Biochemist: Our target comes from a Eubacteriales protein containing a large polyvalent protein-associated domain.

Target sequence: MRREVFTKKEEHRDIPIIKHILFSGKQNIPWKDVEQYLKRYIGNSVIVKEYQDSIEIGSDFPDEYSASNYTKSLRGATAKAKANAAQIIEEIISTATNKRWSENKKEKHKQDARKGWYRYDASFGIVVQGSNEGNARLNQYHHATLVIRNGPTGLFLYDMINIKKKRVSRLSQIDYTVENRFLSH

Starting minibinder: SRRLSPEEYRISEHRLVSPAARAAALNRRGERILEALREALAELRRRGPGASRAQRDYARKIRRHATRFLERHGDALSPALRAELERAIAQ

Predicted structure:
Amino acid sequence: MRREVFTKKEEHRDIPIIKHILFSGKQNIPWKDVEQYLKRYIGNSVIVKEYQDSIEIGSDFPDEYSASNYTKSLRGATAKAKANAAQIIEEIISTATNKRWSENKKEKHKQDARKGWYRYDASFGIVVQGSNEGNARLNQYHHATLVIRNGPTGLFLYDMINIKKKRVSRLSQIDYTVENRFLSH
Amino acid sequence: SRRLSPEEYRISEHRLVSPAARAAALNRRGERILEALREALAELRRRGPGASRAQRDYARKIRRHATRFLERHGDALSPALRAELERAIAQ
Repeated sequence: MRREVFTKKEEHRDIPIIKHILFSGKQNIPWKDVEQYLKRYIGNSVIVKEYQDSIEIGSDFPDEYSASNYTKSLRGATAKAKANAAQIIEEIISTATNKRWSENKKEKHKQDARKGWYRYDASFGIVVQGSNEGNARLNQYHHATLVIRNGPTGLFLYDMINIKKKRVSRLSQIDYTVENRFLSH
Repeated sequence: SRRLSPEEYRISEHRLVSPAARAAALNRRGERILEALREALAELRRRGPGASRAQRDYARKIRRHATRFLERHGDALSPALRAELERAIAQ
């Protein structure tokens, strides 16, 4: 079954949009629930459209994403954004840009990142249905960095870091086209 | 602030790339896995009884990954690459 993904166009790009808040963010994001949710992706491969890279989501990713030192430092809206981005992680990979490489300098990754690291720029938004007129409003827009481990057998998604909220008012007109053959009612 | 109607959202399949582009990407990854597996197995043969537990564990992990890769993506690979992977896994 195809997942529903809402996108907007910004400077000739599709930007993945979170439609539903699944992980509520008081002061304490349920990171164990996020970890469990992400396990659904293990073994999947996602093609980065711009580069035709095949990126695998490995079995170490749910724990790294939900429990890394970066994630433990997150609070408030940014933590909520990272948690709910789990719902569209494959779309975020697919639309990633600005691929760049760096050598591995960490001894613990000597073998599993022996060909270095890739980083990509990522963008995603959050839309909340809040209007009595049936209109959705883009509530939040975020930039982030995808961290990709370049190991002996391929590219593996490792984490998403450097999440920065962008003001919606800086976007050009946001235009969406809804096309849905299969509703998940 | 601008409001967006439900009709203004685009719903896209996140995995839509051409079948050819997807197959090409998977074949490149398959070639990389084959190279890594052959390298790991060749090192075990070179070391013989002197191979460390870490070296044997590494080769086992690569073989397991190659096996899973074939199970998931084998139908997207060229017949030649698929056959080479199968032979390397069996060694």

Where is the site?

Structural biologist: Mostly on the target's strands and loops, which face the binder's N-terminal loop and two helices. Every structure and outcome here is computed, not measured.

Biochemist: Binder loop residue His14 rests against target Glu91. What happens to binding with His14Phe?

Structural biologist: It likely goes up, making this the parent sequence. Phe14 contacts target Arg3, Val5, Glu91, Ser94 and Thr95, with a backbone hydrogen bond to Arg3. The more hydrophobic ring probably fits this patch better.

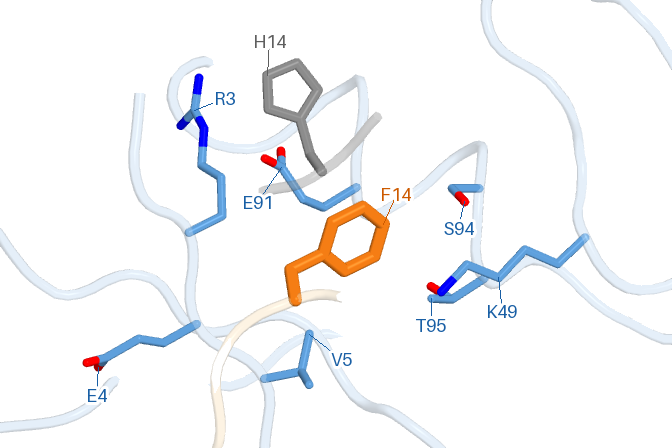
His14Phe near target Arg3, Val5 and Glu91, with the old side chain gray, the new one orange and target residues blue. These views use one predicted model apiece and draw its polar contacts as dashes; the text counts only contacts that most of the models share.

Biochemist: In the binder's loop, Leu4 grazes target Arg137, Glu7 has no steady partner, and Glu13 meets target Arg2. Does Leu4Val+Glu7Gln+Glu13Arg compromise binding?

Structural biologist: Yes, severely, in the prediction. The binder shifts, Val4 and Gln7 are unengaged, and Arg13 only brushes target Asp14. Reversing a charge beside target Arg2 may hurt, but that mutation isn't isolated.

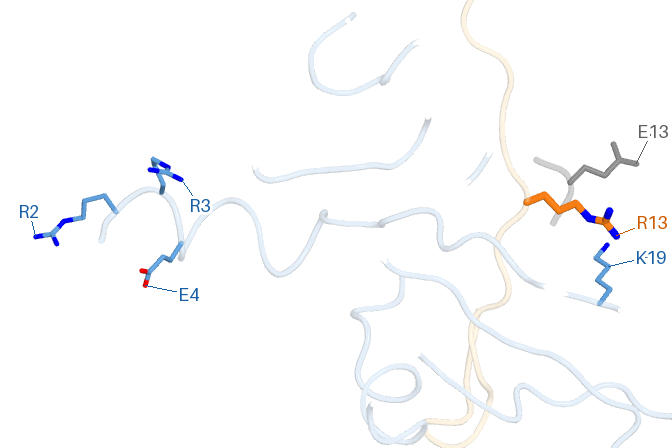
Glu13Arg with target Arg2, Arg3 and Glu4.

Biochemist: Binder loop residue Tyr9 lies against target Phe6 and Ile174. What should Tyr9Arg do to engagement?

Structural biologist: Probably weaken it. Arg9 finds no lasting contact and the binder moves. A charged side chain presumably suits those hydrophobic partners poorly.

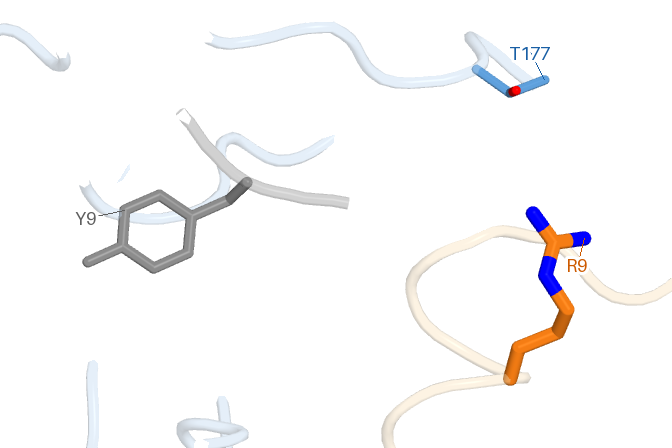
Tyr9Arg with target Thr177.

Biochemist: Does Leu4Tyr, replacing that glancing contact with target Arg137, hurt or help?

Structural biologist: Neither, by prediction. Tyr4 makes no steady contact, so the ring seems to add nothing. The parent sequence stays.

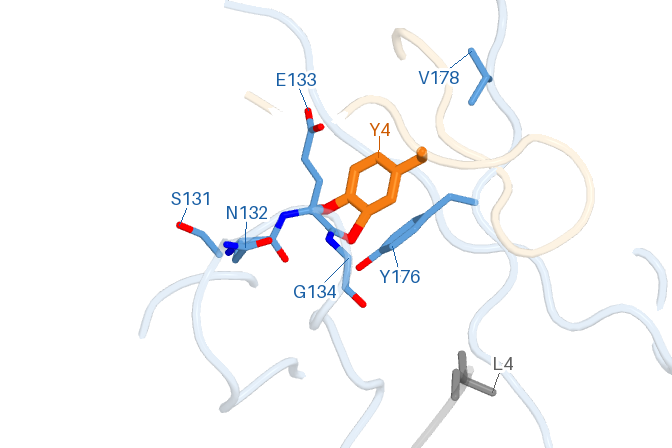
Leu4Tyr with target Tyr176 and Val178.

Biochemist: And what happens when the same leucine changes in Leu4His?

Structural biologist: Binding likely drops sharply. His4 skims target Gln173, the binder shifts, and its Arg22 leaves target Ile47. With tyrosine tolerated, the local contacts don't explain so large a loss.

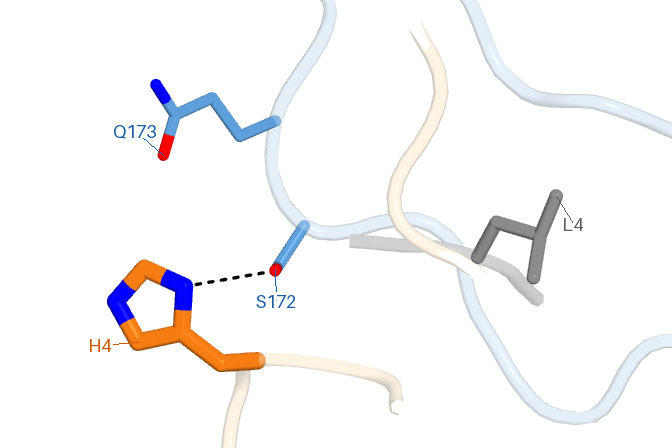
Leu4His with target Ser172 and Gln173.

Biochemist: Binder Tyr9 touches target Phe6 and Ile174, Ser12 grazes target Arg3 through Val5, and first-helix Glu39 forms a salt bridge with target Arg114. Does Tyr9Leu+Ser12Leu+Glu39Lys compromise binding?

Structural biologist: Yes, this candidate is predicted to be far worse and cannot be placed reliably. Losing the ring or facing arginine with lysine could contribute, but the effects can't be separated.

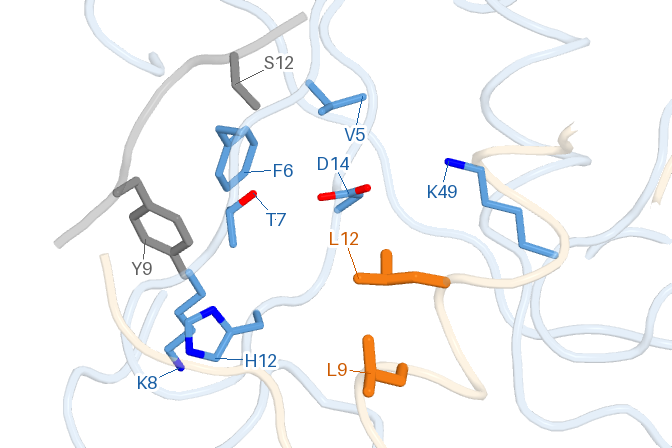
Tyr9Leu+Ser12Leu, overlaid on the parent's pose, with target Val5, Phe6 and Thr7.

Biochemist: Binder Phe14 covers the patch around target Glu91, and first-helix Ile33 rests on target Thr153. What do you expect from Phe14His+Ile33Ser?

Structural biologist: Probably much weaker engagement, with no dependable bound arrangement. This candidate differs from the starting binder only by Ile33Ser, suggesting that small, polar serine cannot replace isoleucine's packing.

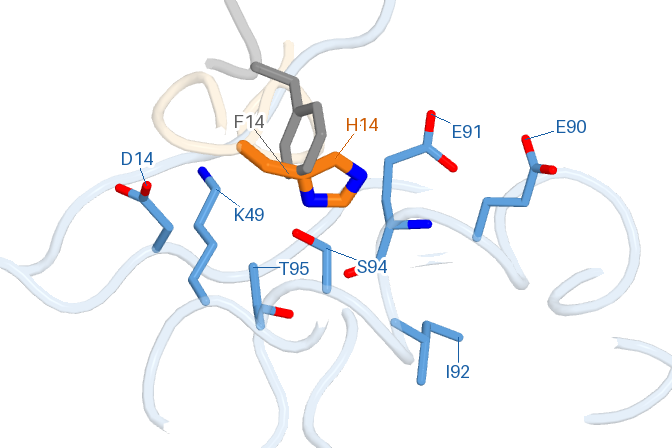
Phe14His, overlaid on the parent's pose, with target Glu91, Ser94 and Thr95.

Biochemist: The binder's first-helix Arg32 hydrogen-bonds to target Asn150 and the Gly151 backbone, despite target Lys115 nearby. Does changing it along with that phenylalanine, in Phe14Leu+Arg32Asp, hurt or help?

Structural biologist: It hurts predicted binding greatly. The binder shifts, with Leu14 just reaching target Ser94 and Asp32 just reaching target Pro152. Aspartate lacks arginine's length and hydrogen-bond donors, though either mutation could be responsible.

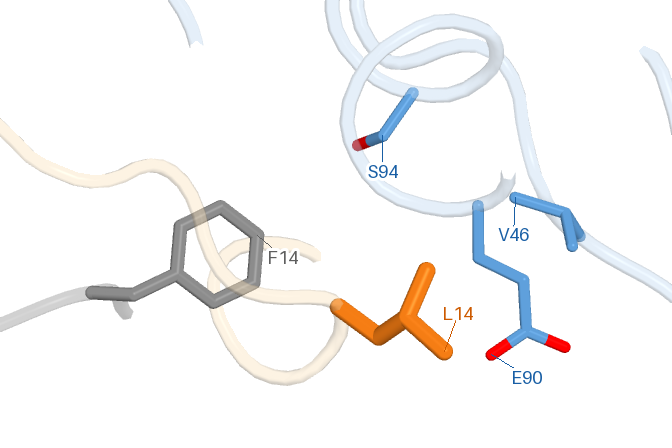
Phe14Leu with target Val46, Glu90 and Ser94.

Biochemist: Binder Phe14 still covers its patch, while first-helix Ala21 hardly reaches target Gln52. What happens with Phe14Asp+Ala21Val?

Structural biologist: Binding likely goes up, and both mutations enter the parent sequence. In a shifted pose, Asp14 makes a backbone hydrogen bond with target Lys49, and Val21 sits against target Gln52. Binder Arg29 gains bonds to the target backbone at Ser54 and Thr153. Valine's bulk or the repositioning may help, but neither mutation earns the credit alone.

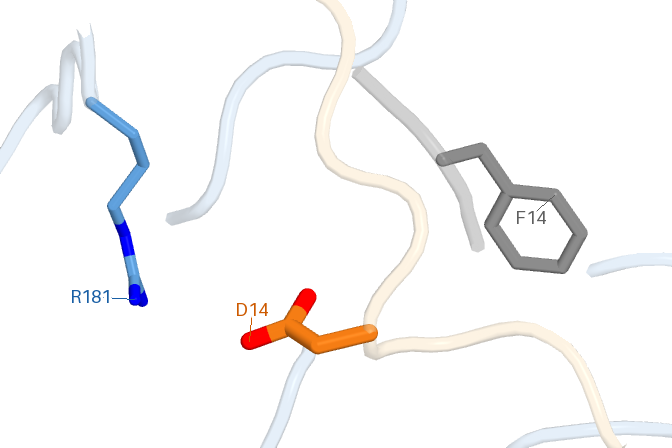
Phe14Asp with target Arg181.

Biochemist: Arg28, in the binder's first helix, hydrogen-bonds to the backbone of target Gln52. Does Arg28Gln compromise binding?

Structural biologist: Yes, it is predicted to. Gln28 has no stable partner and the pose changes. Glutamine is probably too short to reach that backbone.

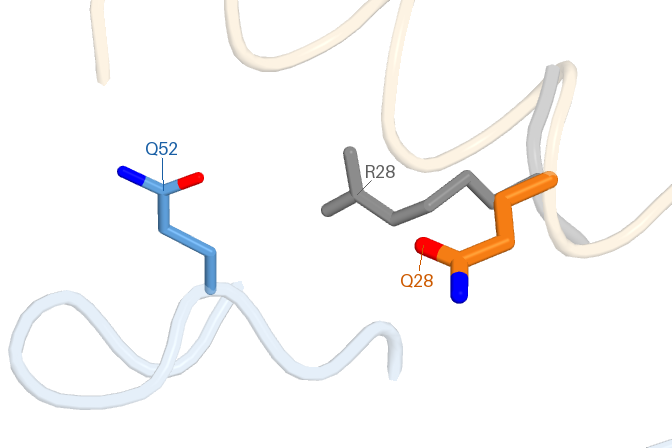
Arg28Gln with target Gln52.

Biochemist: Binder loop residues Leu4 and Leu16 lack steady contacts here, while Glu39 pairs with target Arg114. What follows from Leu4Ile+Leu16Ile+Glu39Tyr?

Structural biologist: Probably weaker engagement. None of the new residues holds the target, and binder Arg29 slips off target Thr153. The lost salt bridge is a plausible cause, though not an isolated one.

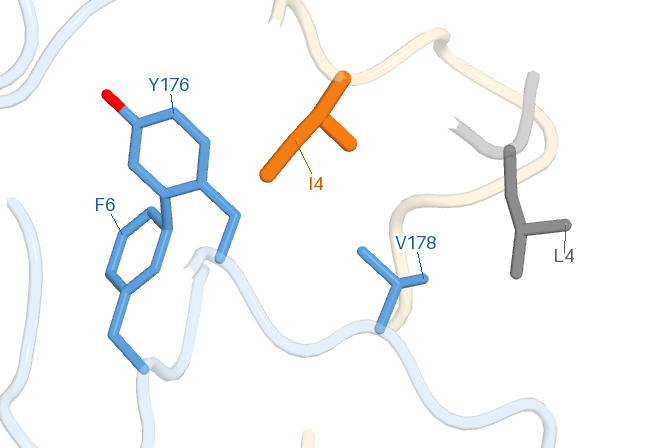
Leu4Ile with target Phe6, Tyr176 and Val178.

Biochemist: Binder Val21 and Arg28 both contact target Gln52, and Arg32 grips the target's Asn150 to Gly154 turn. Does Val21Ala+Arg28Lys+Arg32Asn hurt or help?

Structural biologist: It is expected to hurt badly, and no trustworthy pose emerges. All three side chains shorten, which may remove packing and hydrogen bonds together.

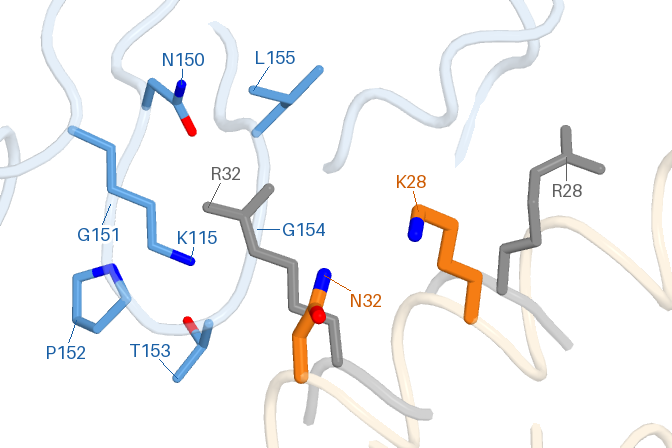
Arg28Lys+Arg32Asn with target Lys115, Asn150 and Gly151.

Biochemist: Binder Tyr9 now only skims target Val178 and Glu179, and second-helix Ala54 has no regular partner. What happens with Tyr9Arg+Ala54Glu?

Structural biologist: Binding likely falls steeply. Neither new residue engages, and binder Arg29 loses its bonds to the target backbone at Ser54 and Thr153 as the pose shifts. That echoes Tyr9Arg alone, but such faint original contacts don't explain the size.

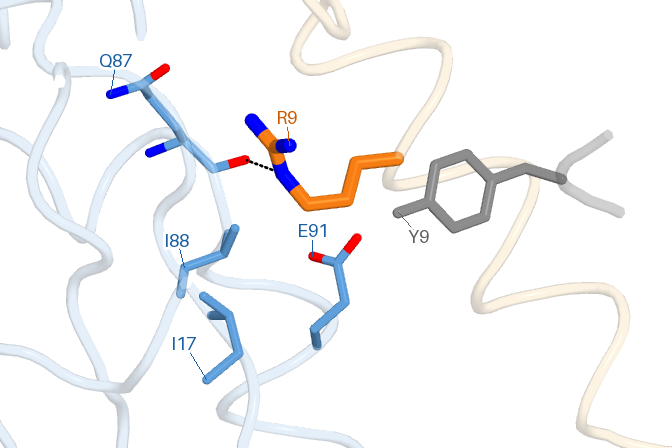
Tyr9Arg with target Ile17, Gln87 and Ile88.

Biochemist: In the binder's loop, Arg10 is unengaged and Ile11 brushes target Arg2. First-helix Arg29 forms a salt bridge with target Glu56 and bonds to the target backbone at Ser54, Thr153 and Leu155. Does Arg10Gln+Ile11Phe+Arg29Gln compromise binding?

Structural biologist: No, it's a predicted improvement and becomes the parent sequence. The binder resettles with Gln10 free, Phe11 against target Glu91, and Gln29 hydrogen-bonded to target Ser45, Ser54 and Glu56. An amide both donates and accepts hydrogen bonds, which may suit this polar surface, although the new ring could matter too.

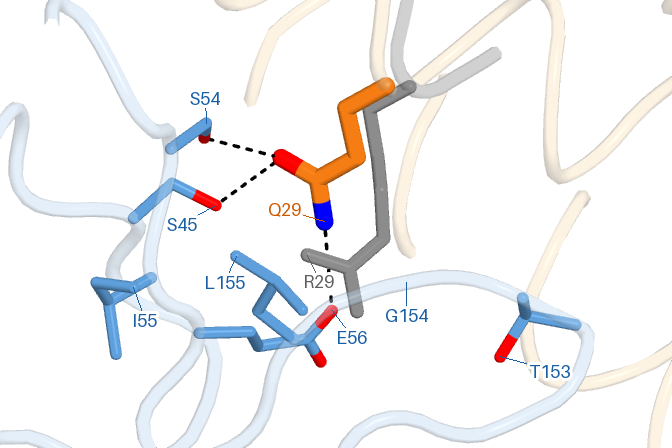
Arg29Gln with target Ser45, Ser54 and Glu56.

Biochemist: The binder's terminal Ser1 touches target Asp175. What should Ser1Gln do to engagement?

Structural biologist: Probably leave it unchanged, so it isn't kept. Gln1 loses that contact, while binder Arg72 gains hydrogen bonds to target Asn44 and the Gly43 backbone. The terminal contact may be dispensable, or the changes may cancel.

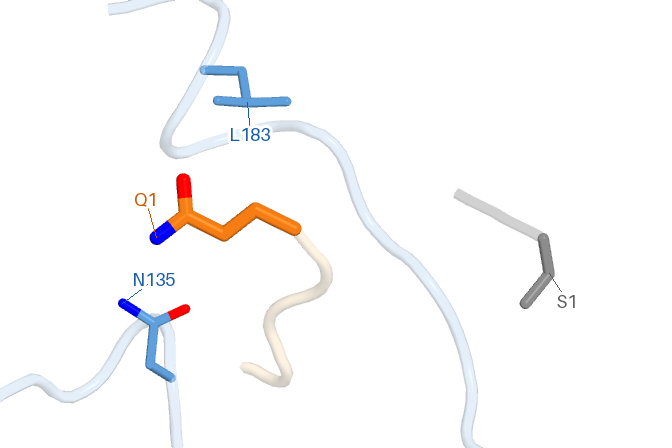
Ser1Gln with target Asn135 and Leu183.

Biochemist: Which candidate is best overall?

Structural biologist: The one carrying Arg10Gln+Ile11Phe+His14Asp+Ala21Val+Arg29Gln. It has a confidently modelled interface and is predicted to bind far better than the starting design.

Final sequence: SRRLSPEEYQFSEDRLVSPAVRAAALNRQGERILEALREALAELRRRGPGASRAQRDYARKIRRHATRFLERHGDALSPALRAELERAIAQ

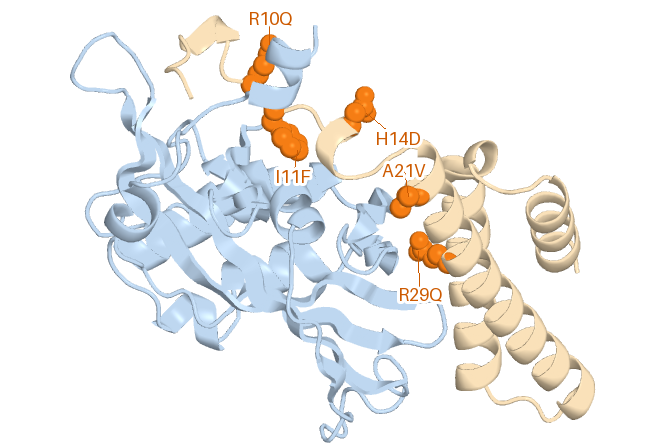
The final complex, with the target pale blue, the binder pale orange and side chains that differ from the start as orange spheres.

Biochemist: So what does this target want from a binder?

Structural biologist: The predictions favor a first helix with long hydrogen-bond donors: Arg28 for the backbone of target Gln52, and Arg32 for target Asn150 and Gly151. They also favor Val21 against target Gln52 and Gln29 among the polar strand residues, though each arrives with other mutations.

Binder Ile33, Ala36, Tyr58 and Ile62 supply nonpolar packing over target Pro152 and Thr153. In the second helix, His65 bonds to target Glu56, while Arg72 and His73 reach the target backbone, though no candidate varies those three.

In the binder's loop, the favored design has aromatic Tyr9 against target Tyr176 and Val178, and Phe11 against target Glu91. Binder position 14 accepts phenylalanine or, alongside Val21, aspartate.

The predictions argue against binder Arg9, His4, Ser33 and a shortened Arg28 and, less certainly, against replacing Arg32 or Glu39.